# Antibody substitutions against an Hpt domain-containing protein

An arginine projects from a helix of the target, an Hpt domain-containing protein, its long, positively charged side chain standing out on a surface rich in glutamates. The binder is an antibody Fv. All structures and binding effects described here are computed, and none has been measured.

Target: MDLQTKMRLERLGMDVPSTLARFLDNEKMLIKFLKKFEADDNMVKLTAAIKGGDVKTAFEAAHVLKGISANLSLGNLNTLISEQTELLRKEHLTQAGKMLPEVQEAYDEAKQIISILKV

Starting design: VH: EVQLVESGGGLVKPGGSLKLSCAASGFTFSDSAMSWVRQTPEKRLEWVATISRRGKLKYYPDSVKGRFTISRDNAKNSLYLQMSSLRSEDTAMYYCARAIYDIKLGVYFDYWGQGTSVTVSS VL: EIVLTQSPALMAASPGEKVTITCSVSLSGGYNSMFWYQQKSETSPKPWIYGTSKLASGVPVRFSGSGSGTSYSLTISSMEAEDAATYYCQQNSFRLITFGGGTKLEIK

Structure prediction before any mutation:
């Protein structure tokens, strides 16, 4: 893996050596799975559900993003969405809503960096 | 008026530890990412650490990773840098800085304190 | 590792001269932008130019910035005595931040 690609993935909070090990040291497989994240719509669903007061739908969207970010080792997003998921599990909607700016920033950064990765 | 006041610098022997503090005022501290930036005796600027507004995300260069820990207490409007295993190359003026993150442009520092001096010498 | 190389390290200019300071990047950091700081003796750095070309508040219009990719510059169209300072470029590779070595600009 070249230095620029490693630095881009580290920006997202990825431990690159351990993540590559989970993908059997297959860089192409890792990047292919990251590229699938570009089609994610759960952040839109999460935001709309929080603003609409729909805690159950918000929890479901947050829980999906938690799983995706864990599987892809998007550590920055995973840290934030894991906390937000627990707030939503406890039905603390106002507190979860206050996290939206930080969660959105980490999500947007992941999509931006992934979009410039080359297979 | 944004003010950042650093303290806790001094003379320390190699291998020693030191904790720097930065008192913030004139802005909503909990809404801003914060950084430490140091200036060596040779006048080089070196980024040391960044912490997100709620302290959940922390970033370090390899030169200090594992030796330095950035932290914050938003209730006290305070930023900290715990330094350990200090080396002579850590000798510098340490600035507390407010970090602005722009998704398109990256990170830059719009306010800097006056600094606190750290000297690592036998 | 990203390295920013500023050139020249030291220069002098007479009042009214055009000044150009360059900053080159060993590897594009993905943001395609450059930040510049001005530091005068015994003071902390101040933001001067951000986003490659946008002047910070209070910066005289004789300053300009340009560049892309691996090559960036700060230009003073007509040197004034108050412009004597050290100028630092800064880029970030996402959240990893690197400064140039500085250019000390003196008045003749």
């Amino acid at each position: 893996m070249d230095l620029q690609t490693k630095m881009r993935l580290e920006r997202l909070g990825m431990d690159v050596p351990s993540t590559l090990a989970r993908f059997l040291d297959n860089e192409k497989m890792l990047i292919k799975f990251l590229k699938k994240f570009e089609a994610d719509d759960n952040m839109v669903k999460l935001t709309a559900a929080i603003k609409g007061g729909d805690v159950k739908t918000a929890f479901e969207a947050a829980h999906v993003l938690k799983g995706i970010s864990a599987n892809l080792s998007l550590g920055n997003l995973n840290t934030l969405i894991s906390e937000q998921t627990e707030l939503l599990r406890k039905e603390h909607l106002t507190q979860a809503g206050k996290m939206l700016p930080e969660v959105q920033e980490a999500y947007d950064e992941a999509k931006q960096i992934i979009s410039i990765l080359k297979v | 008026e944004v003010q950042l006041v650093e303290s806790g610098g001094g003379l320390v022997k190699p291998g020693g530890s030191l904790k720097l503090s930065c008192a913030a005022s004139g802005f909503t501290f909990s809404d801003s990412a914060m950084s430490w930036v140091r200036q060596t005796p040779e006048k080089r600027l070196e980024w040391v650490a960044t912490i997100s507004r709620r302290g959940k995300l922390k970033y370090y260069p390899d030169s200090v990773k594992g030796r330095f820990t950035i932290s914050r207490d938003n209730a006290k409007n305070s930023l900290y840098l715990q330094m350990s295993s200090l080396r002579s190359e850590d000798t510098a003026m340490y600035y507390c800085a407010r970090a602005i993150y722009d998704i398109k442009l990256g990170v830059y520092f719009d306010y800097w304190g006056q600094g606190t001096s750290v000297t690592v010498s036998s | 590792e990203i390295v920013l190389t500023q050139s020249p390290a030291l220069m002098a200019a007479s009042p009214g001269e055009k000044v150009t300071i360059t900053c080159s990047v060993s590897l594009s950091g993905g943001y395609n932008s450059m930040f510049w700081y001005q530091q005068k003796s015994e003071t902390s750095p101040k933001p001067w130019i951000y986003g490659t070309s946008k002047l910070a508040s209070g910066v005289p219009v004789r300053f300009s910035g340009s560049g892309s990719g691996t090559s960036y510059s700060l230009t003073i169209s007509s040197m004034e005595a108050e412009d004597a300072a050290t100028y630092y470029c800064q880029q970030n590779s996402f959240r990893l931040i690197t400064f140039g070595g500085g250019t000390k600009l003196e008045i003749k």

HC and LC mark the binder's heavy and light chains, and residues without either label belong to the target. Numbering runs sequentially along each chain and follows no antibody scheme.

## HC R53F/LC Y31F

Q: Should HC R53F/LC Y31F be considered a gain-of-binding mutant?

A: No, it is predicted to lose binding. CDR-H2 trades a positive charge for an aromatic ring, and CDR-L1 loses a hydroxyl. Neither this mutant nor the starting design can be placed reliably on the target, so contacts cannot explain the difference. The starting design stays.

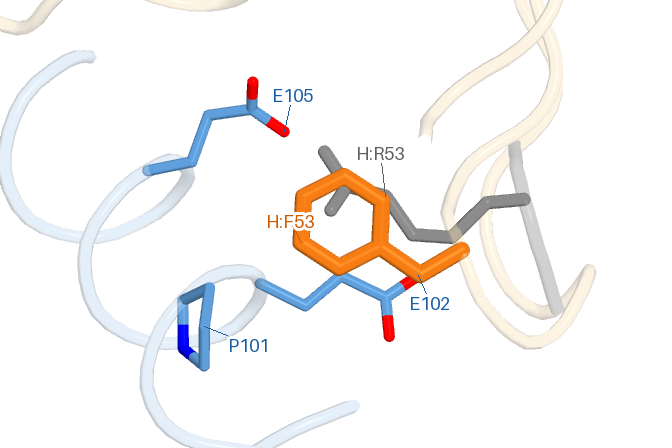
HC R53F, with the old side chain in gray, the new one in orange, and target P101, E102 and E105 in blue. The close-ups each come from a single predicted structure, whose polar contacts are dashed; the text goes by what most predictions agree on, which may be fewer bonds.

## LC S93D/F94V

Q: Does LC S93D/F94V outperform the starting design at binding?

A: Yes, by a wide predicted margin, and the model now settles on a pose. In CDR-L3, LC D93 forms a salt bridge with R8, while LC V94 rests against R11 and I113. An acid beside a compact hydrophobe plausibly suits this mix of arginines and nonpolar surface, though their separate contributions are unknown. Both substitutions carry forward.

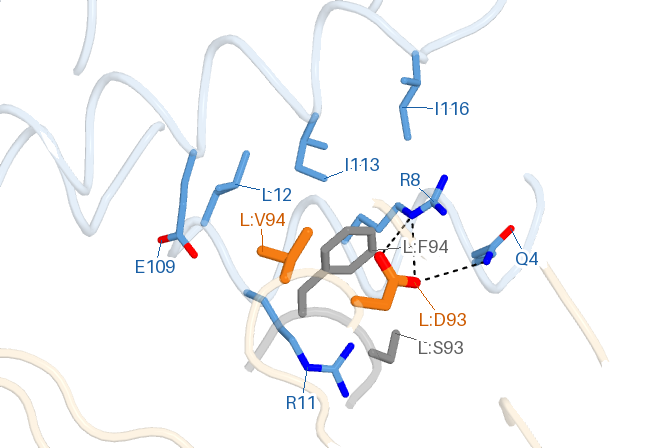
LC S93D/F94V with target R8, R11, L12, E109 and I113.

## LC G30V/R95G

Q: Is LC G30V/R95G a stronger binder than the best design so far, or a weaker one?

A: A weaker one, by prediction. In CDR-L1, the backbone hydrogen bond from LC G30 to Q112 gives way to valine packing against Q112 and I116. In CDR-L3, LC R95 loses its salt bridge with E109, and the glycine only grazes R11. Elsewhere, LC L96 reaches M7, but contacts with R8, E102 and E109 are lost. Neither substitution can be blamed alone, and the pair is dropped.

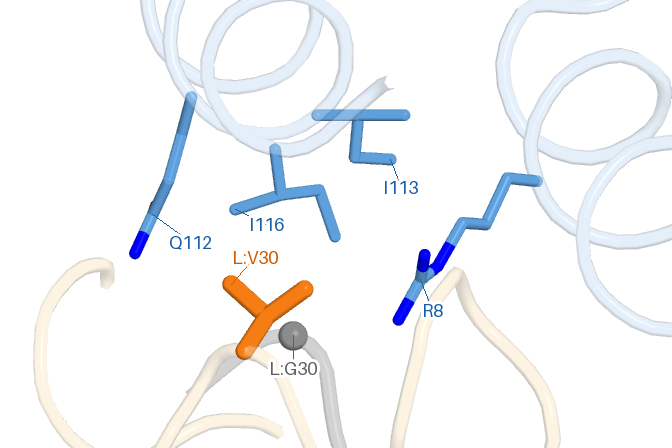
LC G30V with target R8, Q112, I113 and I116.

## HC K56H/LC R95N

Q: Does HC K56H/LC R95N count as a gain-of-binding mutant?

A: No, predicted binding falls sharply. HC K56, in CDR-H2, lies against L80 and pairs with E83, while LC R95 pairs with E109. With both replaced, no dependable pose emerges. Removing these positive charges together may cost too much against an acidic surface. Neither substitution is kept.

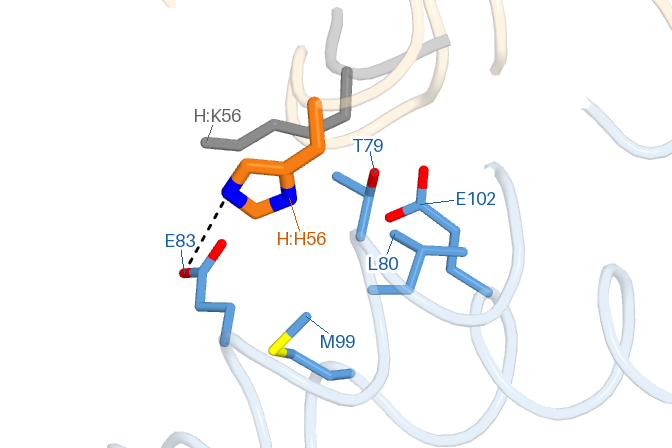
HC K56H with target L80, E83 and E102.

## HC L57I/LC N92Y

Q: Does HC L57I/LC N92Y outperform the best design so far?

A: Yes, it is expected to bind better. In CDR-H2, HC L57 touches N76, whereas its isoleucine replacement touches L80. In CDR-L3, LC N92 has no consistent partner, but tyrosine lies against E109 and hydrogen-bonds to it, probably thanks to its longer reach.

Nearby, HC S52 gains a hydrogen bond to E102, HC K56 leaves L80, and LC R95 gives up its E109 salt bridge and rests on N76. The credit belongs to the pair, and both carry forward.

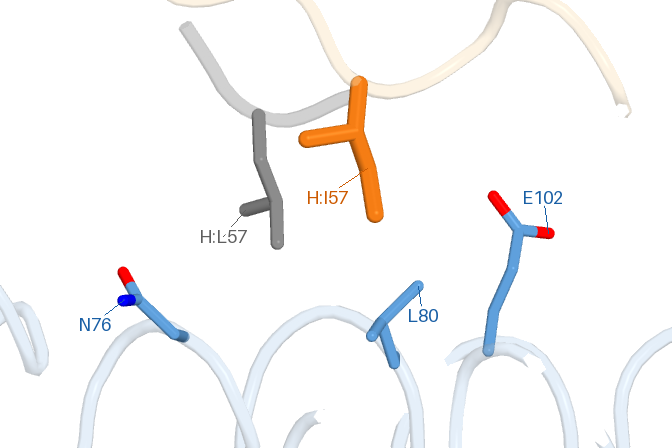
HC L57I with target N76, L80 and E102.

## HC I57Y/LC Y92H

Q: Which better describes HC I57Y/LC Y92H: stronger than the best design so far, or weaker?

A: Much weaker, in the model. The mutant replaces HC I57, which meets L80, and LC Y92, which bonds to E109, and it cannot be placed with confidence. Tyrosine may be too bulky at the first position, or histidine too short at the second. Both are discarded.

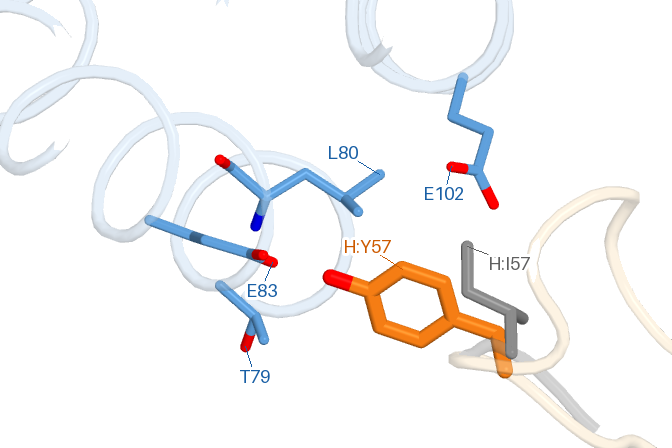
HC I57Y laid onto the earlier design's pose, with target T79, L80, E83 and E102.

## HC S52R/LC Y31W

Q: Should HC S52R/LC Y31W be considered a gain-of-binding mutant?

A: No, the computed loss is large. In CDR-H2, HC S52 hydrogen-bonds to E102, whereas arginine pairs with E109 but approaches the like-charged R11. In CDR-L1, LC Y31 bonds to E109, whereas tryptophan loses that bond and extends its packing from Q112 to I113 and I116.

The heavy chain gains contacts with N76 and R11 but loses packing at E105, and light-chain backbone bonds to R8 and Q112 disappear. Repulsion and lost hydrogen bonds may outweigh the additions. Neither substitution stays.

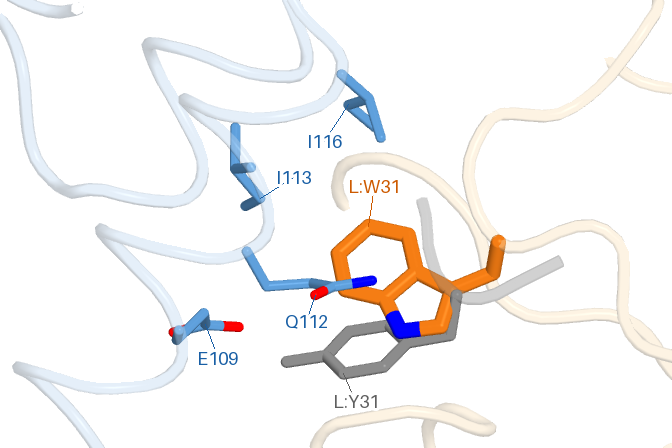
LC Y31W with target E109, Q112, I113 and I116.

## HC S52N

Q: Does HC S52N outperform the best design so far at binding?

A: No, they are predicted to perform alike. Asparagine hydrogen-bonds to E102 just as serine does, suggesting that either small polar side chain serves here. Serine is retained.

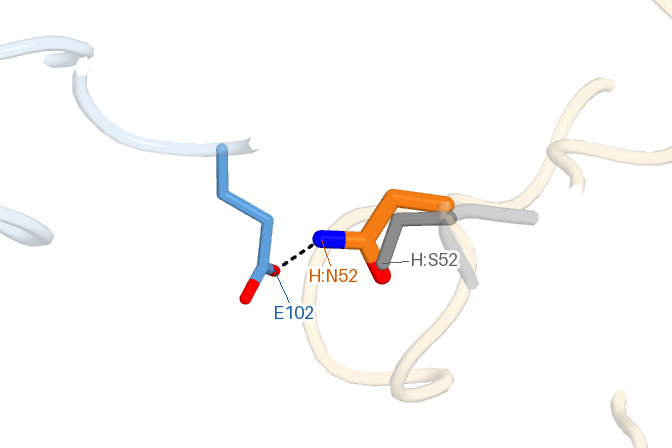
HC S52N with target E102.

## LC R95G

Q: Is LC R95G alone a stronger binder than the best design so far, or a weaker one?

A: A stronger one, by prediction. In this background LC R95 only rests on N76, with no salt bridge to lose. Glycine merely brushes R11 and E109, but HC Y59 now lies against R11 and bonds to its backbone. HC I57 moves from L80 to N76, and HC S52 releases E102.

Removing the long side chain may let CDR-H2 settle more favorably. The earlier loss with LC G30V/R95G could reflect the valine, or the salt bridge that arginine makes in that background. LC R95G carries forward.

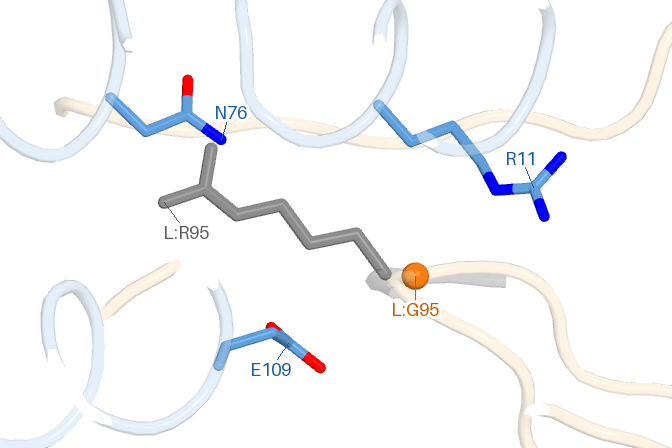
LC R95G with target R11, N76 and E109.

## HC I103K/LC S28P

Q: Is HC I103K/LC S28P a gain-of-binding mutant?

A: Yes, it gains modelled binding. In CDR-H3, lysine touches D108 as isoleucine does, and its charge may suit that acidic area even without a salt bridge. In CDR-L1, LC P28 keeps serine's backbone hydrogen bond to R8 and also bonds to Q4, perhaps because proline stiffens the loop. Either substitution could be responsible, and both are kept.

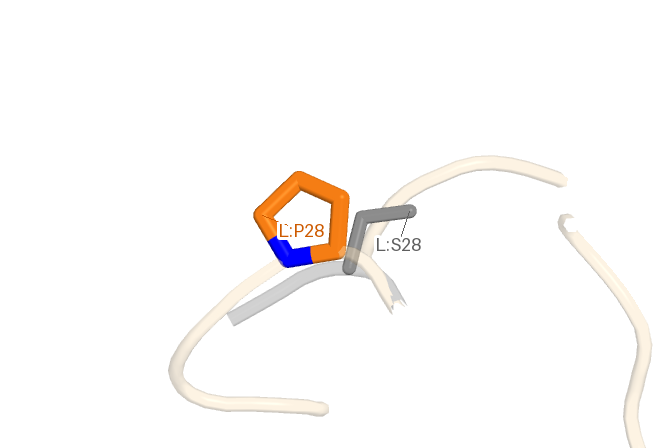
LC S28P, with no target residue near enough to be drawn.

## HC Y59R/LC Y31R

Q: Does HC Y59R/LC Y31R outperform the best design so far?

A: No, it is expected to underperform. In CDR-H2, HC R59 keeps the bond to the R11 backbone but loses tyrosine's packing against R11 and hydrogen bond to N76. LC R31 still touches Q112 and turns the E109 hydrogen bond into a salt bridge. Elsewhere, HC R54 gains packing, while HC Y101 leaves D108. The new charge pair may not repay the loss of the aromatic rings, and both tyrosines stay.

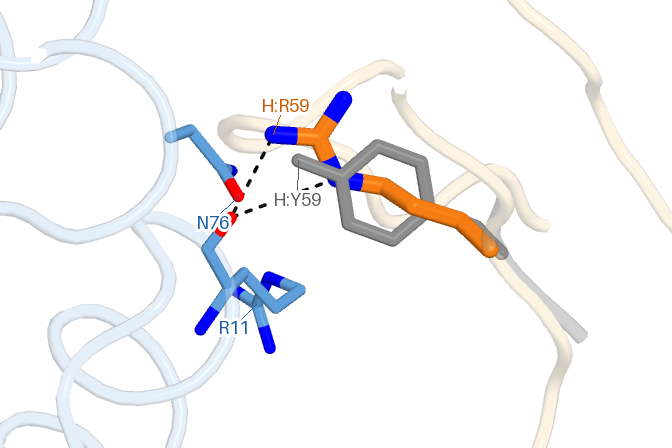
HC Y59R with target R11 and N76.

## LC V94L/L96R

Q: Which better describes LC V94L/L96R: stronger than the best design so far, or weaker?

A: Far weaker, as computed. LC V94 nestles among R8, R11, L12, E109 and I113, with a backbone bond to R11. Leucine loses the R11 and L12 contacts. Further along CDR-L3, LC R96 touches R11 as leucine does but brings like charges together, and LC L27 in CDR-L1 leaves Q4. Poorer fit and repulsion are both plausible causes. The pair is rejected.

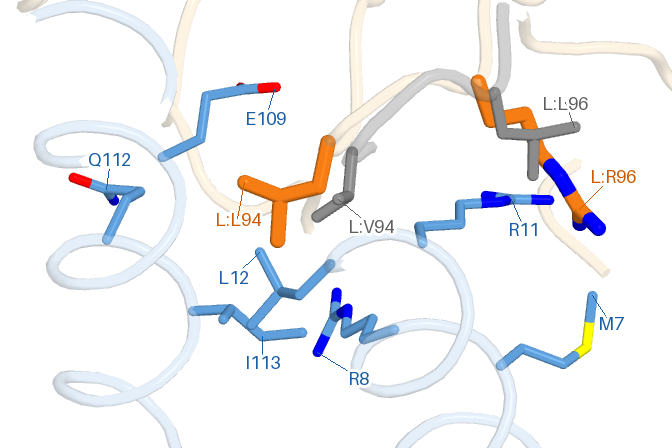
LC V94L/L96R with target R8, R11, L12, E109 and I113.

## LC L27V

Q: Should LC L27V be considered a gain-of-binding mutant?

A: No, the predicted effect is neutral. Valine touches Q4 as leucine does. The backbone bond from LC P28 to Q4 disappears, which suggests that it contributes little. Leucine is retained.

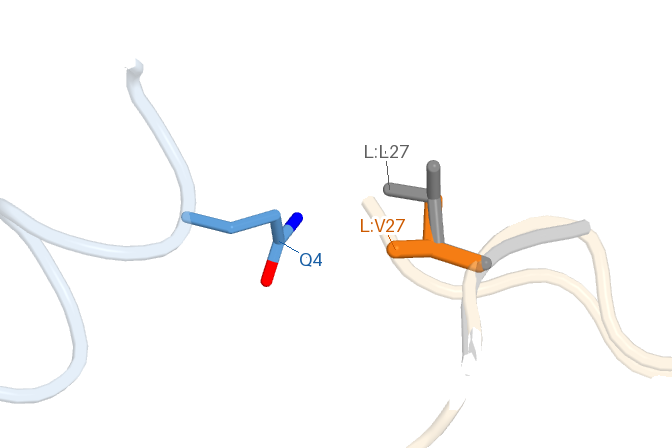
LC L27V with target Q4.

## HC Y101F/LC D93G

Q: Does HC Y101F/LC D93G outperform the best design so far at binding?

A: No, it is predicted to fall far short, and it has no reliable pose. HC Y101, in CDR-H3, lies across E105, D108 and E109 and bonds to the E109 backbone. LC D93 forms salt bridges with R8 and R11. The mutant removes both the tyrosine hydroxyl and the carboxylate, so either loss could explain the result. Neither substitution is kept.

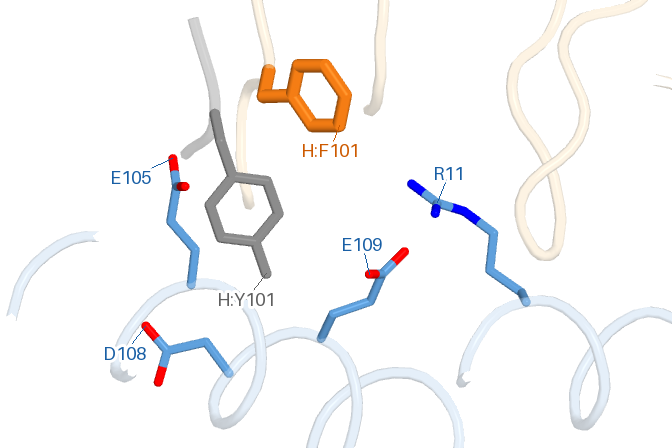
HC Y101F with target R11, E105, D108 and E109.

## HC L57I/I103K with LC S28P/N92Y/S93D/F94V/R95G

These substitutions give the best design overall, which has a confidently modelled interface and is predicted to bind far better than the start.

Final design: VH: EVQLVESGGGLVKPGGSLKLSCAASGFTFSDSAMSWVRQTPEKRLEWVATISRRGKIKYYPDSVKGRFTISRDNAKNSLYLQMSSLRSEDTAMYYCARAIYDKKLGVYFDYWGQGTSVTVSS VL: EIVLTQSPALMAASPGEKVTITCSVSLPGGYNSMFWYQQKSETSPKPWIYGTSKLASGVPVRFSGSGSGTSYSLTISSMEAEDAATYYCQQYDVGLITFGGGTKLEIK

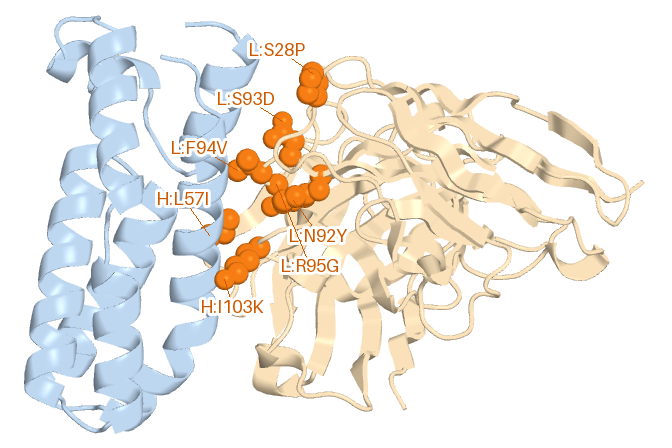
The whole final complex, with the target in pale blue, the binder in pale orange, and side chains that differ from the start as orange spheres.

## What this target wants from a binder

The predictions favor a CDR-L3 fitted around R8 and R11: an acid at LC 93, a compact hydrophobe at LC 94 and an uncharged side chain at LC 96. Glycine is favored at LC 95 once arginine there has no salt bridge to make.

They also favor tyrosines that both pack and hydrogen-bond, with LC Y31, LC Y92 and HC Y101 around E109, and HC Y59 at R11 and N76. Basic HC R53 and HC R54 meet the acidic E83, E102 and E105. A small polar residue suits HC 52 and an aliphatic one suits HC 57, while HC K103 and LC P28 are favored as a pair.

The predictions argue against placing positive charge beside R11, enlarging closely fitted side chains, and stripping charges or hydroxyls that have partners. These cautions come from paired substitutions, so each is less certain for any one position.